Biochemist: The target is a VOC domain-containing protein, or one domain of it: MSNCLHLAIPAGDLNIAKTFYCDVLGCKTGNSEQGRWIDIDFWGNELTLHQSVERLPTVRHDVDMGAVAVPHFGIHLSENEFNALKQRIESAGLEYLDKPYRRFIGDEFEQETFFIEDPNGNVLEMKTMVNPEVLFKKS

The starting design is a 66-residue minibinder: QPRSADAFYDRFLRFLLRKIEAAIAAGNKAEARELMEVADSLLEKVSDPENIRLYFRIREAYLASQ

Modelled complex:
Amino acid sequence: MSNCLHLAIPAGDLNIAKTFYCDVLGCKTGNSEQGRWIDIDFWGNELTLHQSVERLPTVRHDVDMGAVAVPHFGIHLSENEFNALKQRIESAGLEYLDKPYRRFIGDEFEQETFFIEDPNGNVLEMKTMVNPEVLFKKS
Amino acid sequence: QPRSADAFYDRFLRFLLRKIEAAIAAGNKAEARELMEVADSLLEKVSDPENIRLYFRIREAYLASQ
């Protein structure tokens, strides 16, 4: 078995969070402990939703390209998966935190990204690269 | 929470209510019940009167479908 990422987040009400990750994002669940946590198959990575009380505030940090929400997590998806995910979010009538935006157009690092919030204020950044093989290439 | 959190829950509730309506029409009672429980828990977090009216209309259809 190859390595995969594990991340645990404070997800608020688990029934609400599960519905978002499964019915909006299209993820499947794994193991759970009722009232405490649920594992999500997050495109092959282990995302654990922990029941929590307070919704997280959105905190932005200034960077060269504007203000970015931190912390955030996410995944690089294939172009087809990325477009399917955009369709799911838009068909559900939900809004992006930051709308899809392409960078480095025409360059080998060309990519598209968007940000969304989950029901508890966790920030997700979803990305796709035209050439995923260059992800860690130094320029 | 600021106004943006209210807007999220209103949009999410509307999504759930449409999905419940589709589950009722398809005869998928288990899905309708699960989603209805989630919608019930969201009601206190929403403020849009149109979504609140839709919630009660869908709740009536759900109860009649049992």

How does it sit?

Structural biologist: All structures here, and every gain, loss or tie, are computed rather than measured. The binder's first helix lays Phe8, Phe12 and Phe15 across a patch including target Phe20, Val24 and Leu94, while its Arg11 pairs with target Glu95. Its second helix covers target Ile16.

Biochemist: Substitutions are always in the binder. What about p.Ala5Pro with p.Phe8Met?

Structural biologist: Ala5 touches target Arg55, and Phe8 lies against target Phe20, Asp118 and Pro119. The mutant is a poorer predicted binder. Pro5 keeps its contact, but Met8 reaches only target Pro119. Lost packing or proline's effect on the helix could be responsible.

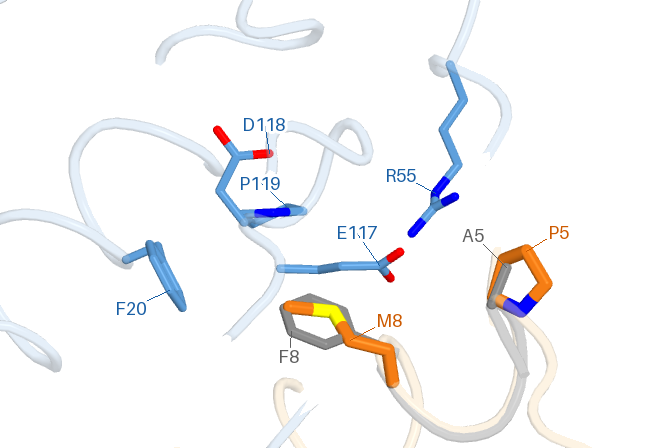
Substitutions p.Ala5Pro and p.Phe8Met near target Phe20, Arg55 and Pro119, with old side chains gray, new ones orange and target residues blue. Each close-up shows one of several predicted models, with close polar atoms joined by dashes; the text follows the consensus of the predictions, so the two can differ.

Biochemist: And p.Ala5Pro with p.Arg11Lys and p.Lys19Tyr?

Structural biologist: Besides its salt bridge, Arg11 packs along target Gly93 to Glu95 and hydrogen-bonds to the Gly93 backbone. Lys19 touches target Asp23. This is a far poorer predicted binder. Tyr19 hydrogen-bonds to target Asp23, but Lys11 holds only Glu95, suggesting that charge alone cannot replace arginine's broad guanidinium group.

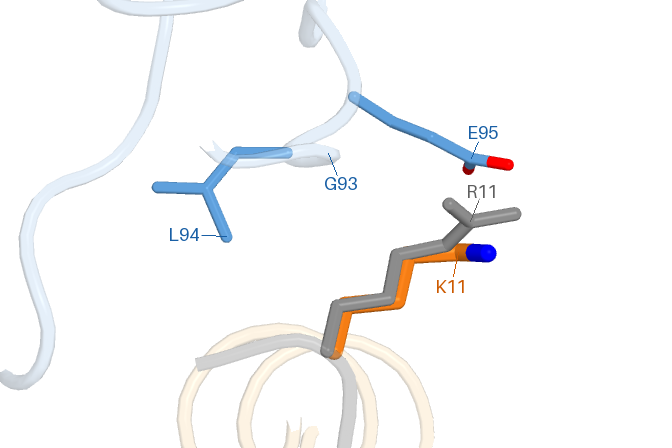
Substitution p.Arg11Lys beside target Gly93, Leu94 and Glu95.

Biochemist: How about p.Phe12Met and p.Lys45Met?

Structural biologist: Phe12 sits among target Ile16, Thr19, Phe20, Val24 and Leu94, while Lys45 grazes Ile16. The pair makes a poorer predicted binder. Binder Met45 and Ser41 settle against target Ile16, but Met12 loses Ile16 and Val24, perhaps filling the patch less well than a ring.

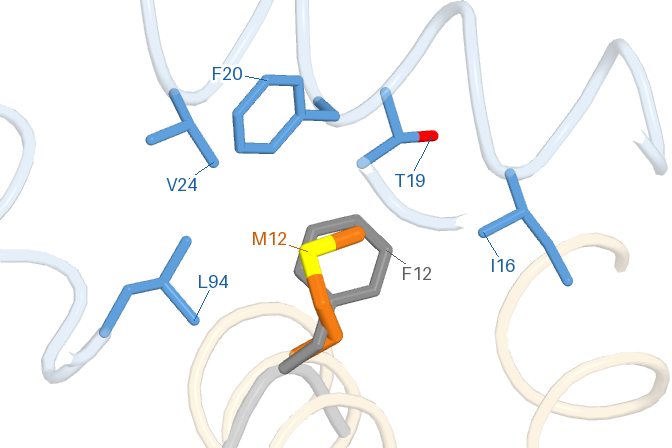
Substitution p.Phe12Met among target Ile16, Thr19, Phe20, Val24 and Leu94.

Biochemist: What of p.Gln1Thr, p.Ala5Trp and p.Phe12Trp?

Structural biologist: Gln1 has no lasting contact, Ala5 meets target Arg55, and Phe12 occupies that hydrophobic patch. The result is a far poorer predicted binder, in a shifted pose. Trp5 takes over target Phe20, Asp118 and Pro119, while Trp12 meets only Thr19 and Asp23. The bulky rings probably cannot fit the original arrangement together.

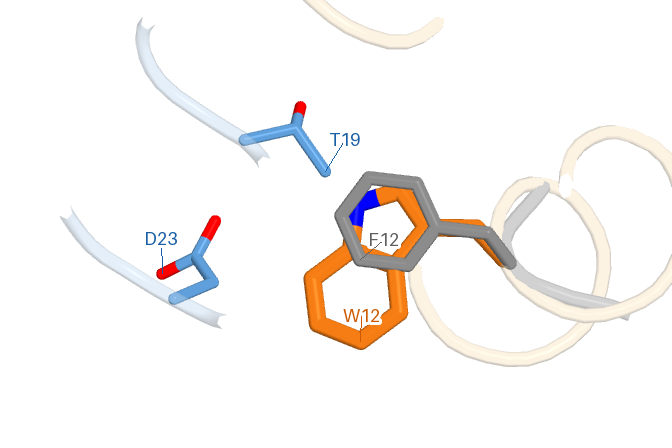
Substitution p.Phe12Trp near target Thr19 and Asp23, with the old binder laid onto the new pose.

Biochemist: Take p.Glu21Gln, p.Val38Thr and p.Asn51Thr.

Structural biologist: Of those, only Val38 touches the target, at Asn15 and Ile16. This mutant is a better predicted binder and becomes the working design. Thr38 keeps target Ile16 and hydrogen-bonds to Thr19, plausibly because it adds a hydroxyl to valine's shape, though the other substitutions may contribute from outside the interface. Binder Arg18 also bonds to the target's Ser91 backbone, and binder Lys19 forms a salt bridge with target Asp23.

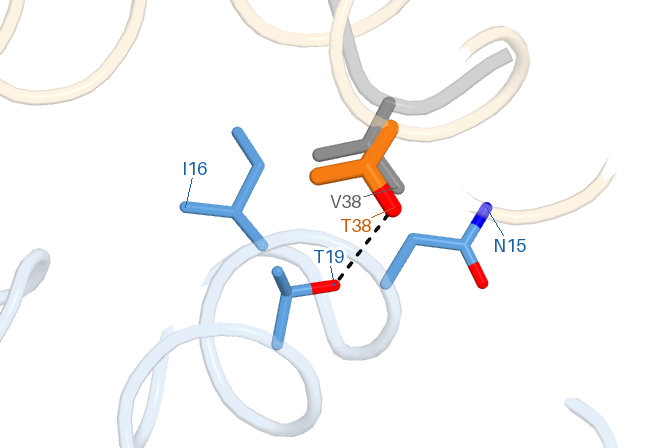
Substitution p.Val38Thr beside target Asn15, Ile16 and Thr19.

Biochemist: From there, p.Phe8Tyr and p.Leu16Tyr?

Structural biologist: Phe8 now contacts target Phe20, Leu94, Asp118 and Pro119, and Leu16 touches target Thr19. That mutant is a far poorer predicted binder. It cannot be placed reliably, so crowding by either tyrosine is only a guess.

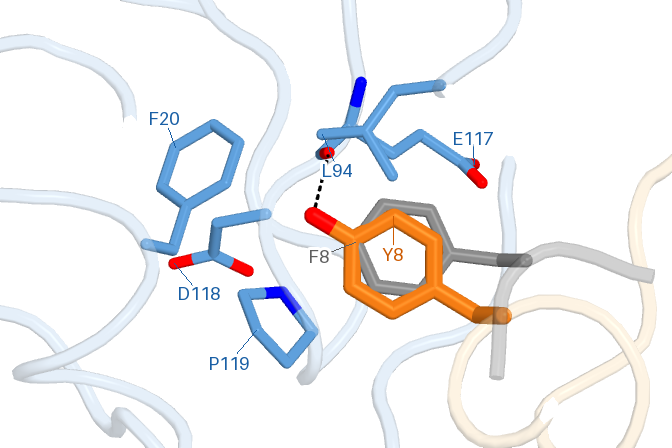
Substitution p.Phe8Tyr with target Phe20, Leu94, Asp118 and Pro119.

Biochemist: And p.Phe8Met, p.Tyr9Met and p.Thr38Ile?

Structural biologist: Phe8 sits as before, Tyr9 hydrogen-bonds to the backbone of target Pro119, and Thr38 to target Thr19. Together the substitutions give a far poorer predicted binder. Met8 keeps most of its packing, but Met9 and Ile38 lack hydroxyls and lose those bonds. The new links from binder Arg18 and Lys19 also go, so lost polar anchoring seems likely.

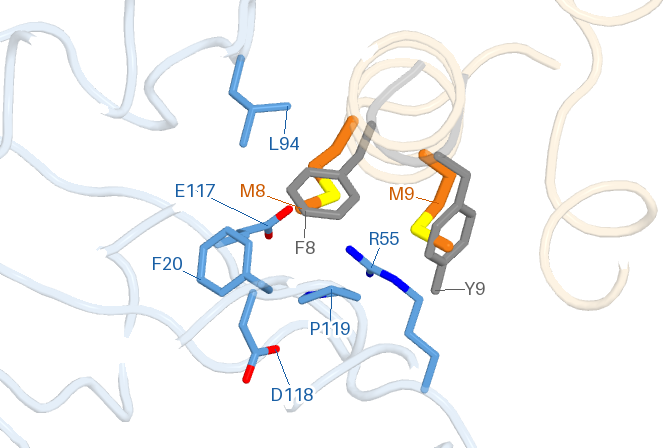
Substitutions p.Phe8Met and p.Tyr9Met near target Phe20, Arg55 and Pro119.

Biochemist: What happens with p.Ser4Arg and p.Ala7Arg?

Structural biologist: Neither original residue holds the target. The mutant is a better predicted binder, and both arginines join the working design. Arg4 forms a salt bridge with target Glu117, hydrogen-bonds to Thr58 and leans on Leu97. Arg7 pairs with target Glu95, and binder Tyr9 gains a hydrogen bond to target Arg55. Long, positive side chains apparently reach acidic groups that the short ones cannot.

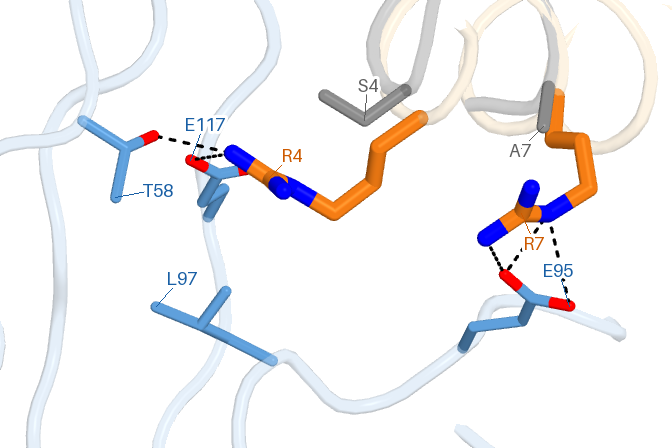
Substitutions p.Ser4Arg and p.Ala7Arg with target Thr58, Glu95, Leu97 and Glu117.

Biochemist: Now p.Phe8Met with p.Glu50Lys?

Structural biologist: Phe8 rests on target Phe20, Asp118 and Pro119, while Glu50 is off the interface. This is a comparable predicted binder, so the working design stands. Met8 retains target Phe20 and Pro119, and binder Phe12 also reaches Pro119. Methionine seems tolerable here, so earlier losses may reflect the accompanying substitutions or the different background.

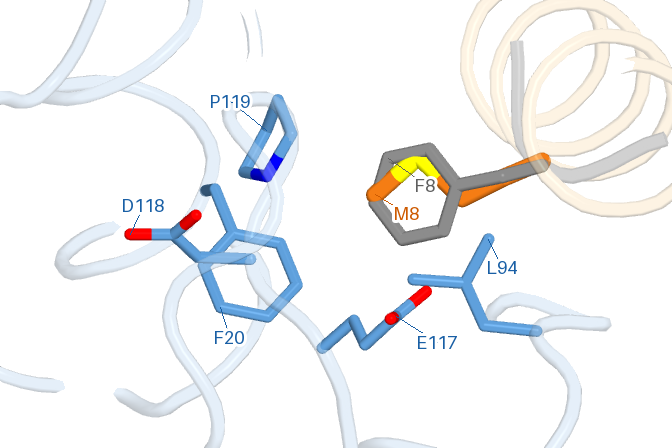
Substitution p.Phe8Met near target Phe20, Asp118 and Pro119.

Biochemist: What about p.Asp10Thr and p.Asn28Glu?

Structural biologist: Neither residue engages the target, and the mutant is an equally good predicted binder, or nearly so. The replacements make no contact either, which probably explains it. Binder Gln1 reaches target Thr58 without evident benefit.

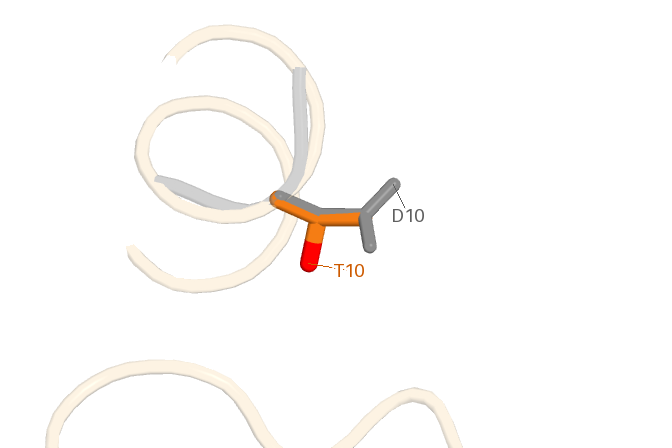
Substitution p.Asp10Thr, with no target residue close enough to draw.

Biochemist: Consider p.Ala5Trp, p.Tyr9Ile and p.Ser41Arg.

Structural biologist: Ala5 touches target Arg55, Tyr9 bonds to target Arg55 and Pro119, and Ser41 rests on target Ile16. They yield a poorer predicted binder. Trp5 adds packing on target Pro119 and Arg41 gains a salt bridge to target Asp13, but Ile9 lets go entirely, and binder Phe12 and Lys45 leave target Ile16. Those losses presumably outweigh the gains.

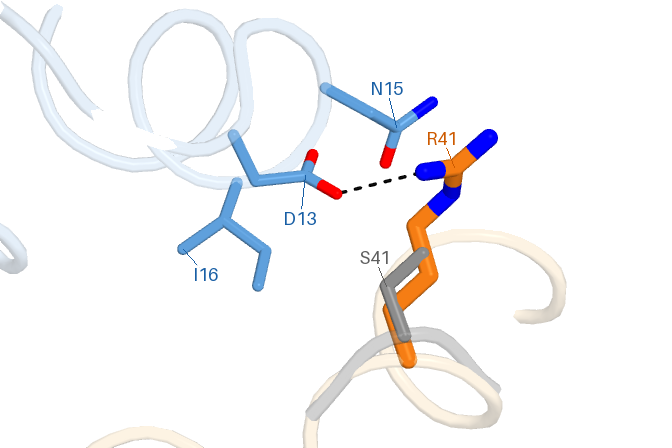
Substitution p.Ser41Arg beside target Asp13, Asn15 and Ile16.

Biochemist: And p.Leu43Ala with p.Ile52Met?

Structural biologist: Both positions lie outside the interface. The mutant is about as good a predicted binder as the working design. Neither new residue meets the target, and the fold apparently tolerates them.

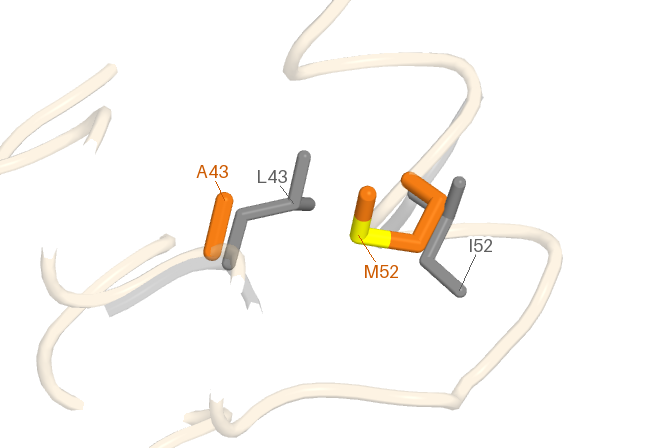
Substitutions p.Leu43Ala and p.Ile52Met, with no target residue near enough to draw.

Biochemist: Suppose p.Asp10Thr and p.Leu43Ala come with p.Phe12Leu.

Structural biologist: Only Phe12 contacts the target, at Ile16, Thr19, Phe20 and Val24. Again we have a comparable predicted binder, and nothing is carried forward. Leu12 touches just target Thr19 and Leu94, and binder Thr38 loses its hydrogen bond, as does Tyr9 to target Arg55. A new salt bridge from binder Glu34 to target Lys18 may compensate.

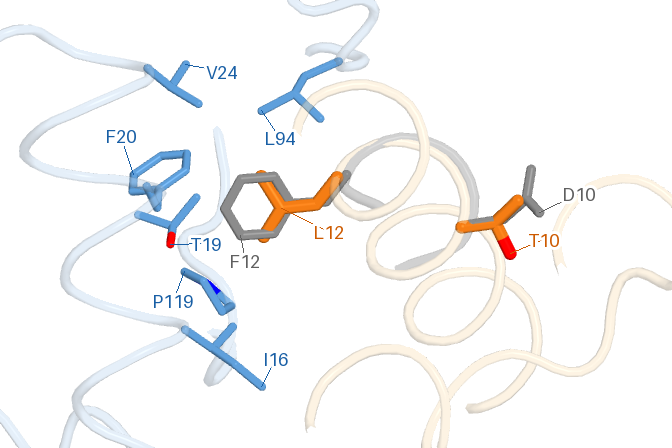
Substitutions p.Phe12Leu and p.Asp10Thr, with target Ile16, Thr19, Phe20 and Leu94.

Biochemist: How do p.Arg11Ala, p.Leu16Arg and p.Thr38His fare?

Structural biologist: Arg11 grips target Gly93 to Glu95, Leu16 brushes target Thr19, and Thr38 hydrogen-bonds to it. The mutant is a far poorer predicted binder, with no trustworthy placement. Removing Arg11's side chain is a plausible cause, but so is added bulk near target Thr19.

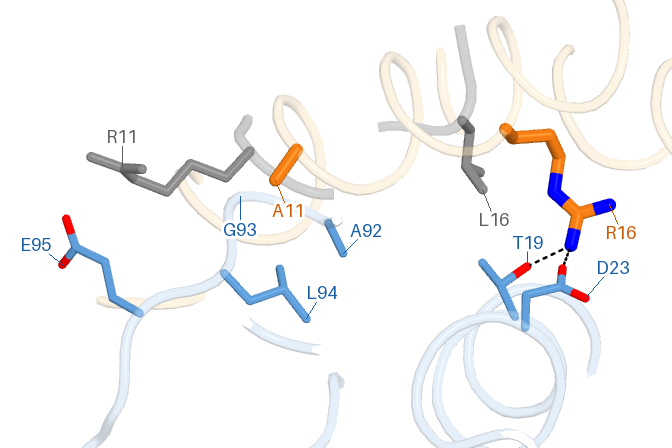
Substitutions p.Arg11Ala and p.Leu16Arg with target Thr19, Asp23, Gly93 and Glu95.

Biochemist: And p.Arg4His, p.Arg18Gln and p.Lys45Leu?

Structural biologist: Arg4 holds target Thr58, Leu97 and Glu117, Arg18 bonds to the backbone of target Ser91 and Ala92, and Lys45 lies on target Ile16. A poorer predicted binder results. His4 keeps only target Leu97, Gln18 disengages, and Leu45 scarcely reaches target Ile16. The shorter side chains probably cannot span these gaps.

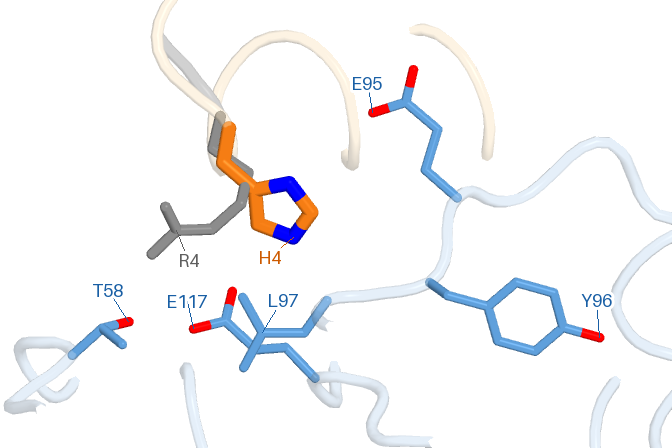
Substitution p.Arg4His near target Thr58, Leu97 and Glu117.

Biochemist: What of p.Phe12Ile, p.Leu35Phe and p.Thr38Val?

Structural biologist: Phe12 covers its patch, Leu35 skims target Thr19 and Asp23, and Thr38 bonds to Thr19. This is a poorer predicted binder. Phe35 meets target Asp23, but Ile12 touches only Leu94, Val38 cannot make the hydrogen bond, and binder Tyr9 loses contacts. Thinner packing and fewer polar links may both matter.

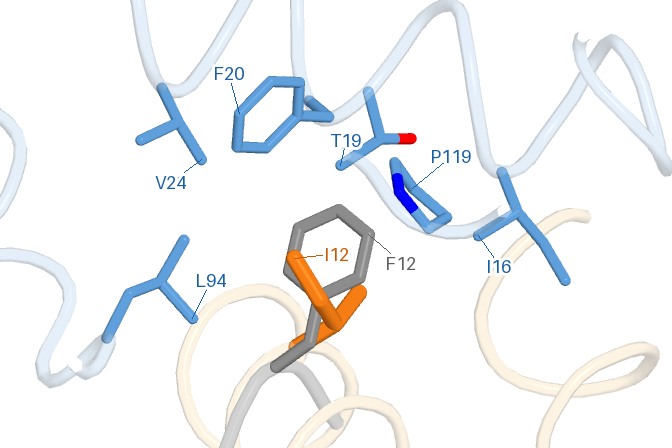
Substitution p.Phe12Ile among target Ile16, Phe20, Val24 and Leu94.

Biochemist: And p.Ala5Pro with p.Phe12Leu?

Structural biologist: Ala5 rests against target Arg55, and Phe12 against Ile16, Thr19, Phe20 and Val24. The combination is a poorer predicted binder. Leu12 again meets target Thr19 and Leu94, Pro5 hardly touches Arg55, and binder Arg4 loses target Thr58 and Leu97. Since leucine is tolerated in the other mutant carrying it, proline disturbing the start of the helix is the likelier cause.

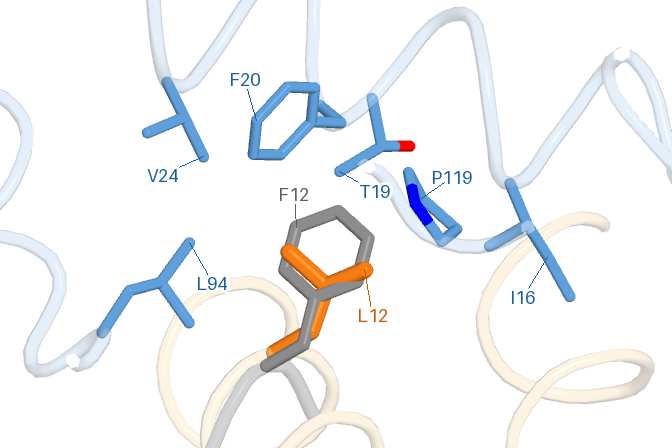
Substitution p.Phe12Leu among target Ile16, Thr19, Phe20 and Leu94.

Biochemist: Which design is best overall?

Structural biologist: The working design carrying p.Ser4Arg, p.Ala7Arg, p.Glu21Gln, p.Val38Thr and p.Asn51Thr is a far better predicted binder than the start, with a confidently modelled interface. Its sequence is: QPRRADRFYDRFLRFLLRKIQAAIAAGNKAEARELMETADSLLEKVSDPETIRLYFRIREAYLASQ

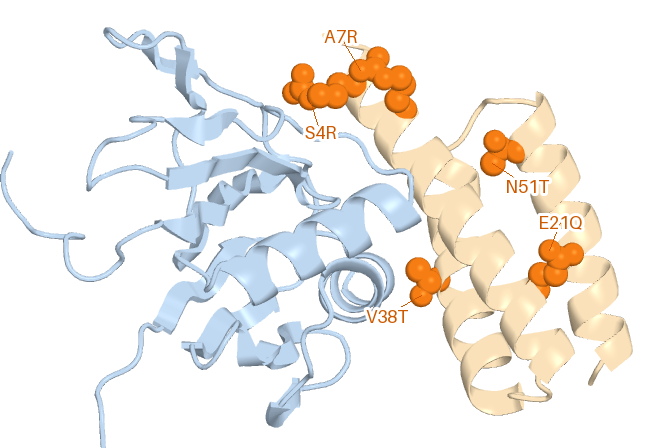
The final complex, with the target pale blue, the binder pale orange and side chains that differ from the start as orange spheres.

Biochemist: So what does this target want from a binder?

Structural biologist: The predictions favor a hydrophobic center ringed by polar anchors. Binder Phe8, Phe12 and Phe15 cover the patch around target Phe20 and Val24, although methionine at 8 or leucine at 12 can be tolerated. Arginines at binder positions 4, 7 and 11 suit target Glu117 and Glu95, while binder Arg18 reaches the target backbone and Lys19 pairs with target Asp23. Hydroxyls appear useful at binder Tyr9, facing target Arg55 and Pro119, and at Thr38, facing target Thr19. Binder Ser41, Leu42 and Lys45 cover target Ile16.

The predictions disfavor mutants with proline or tryptophan at binder position 5, tryptophan at 12, larger residues at 16, shorter ones at 4, 11 or 18, or no hydroxyl at 9 or 38. Those substitutions all come in combinations, so their individual costs remain inferences.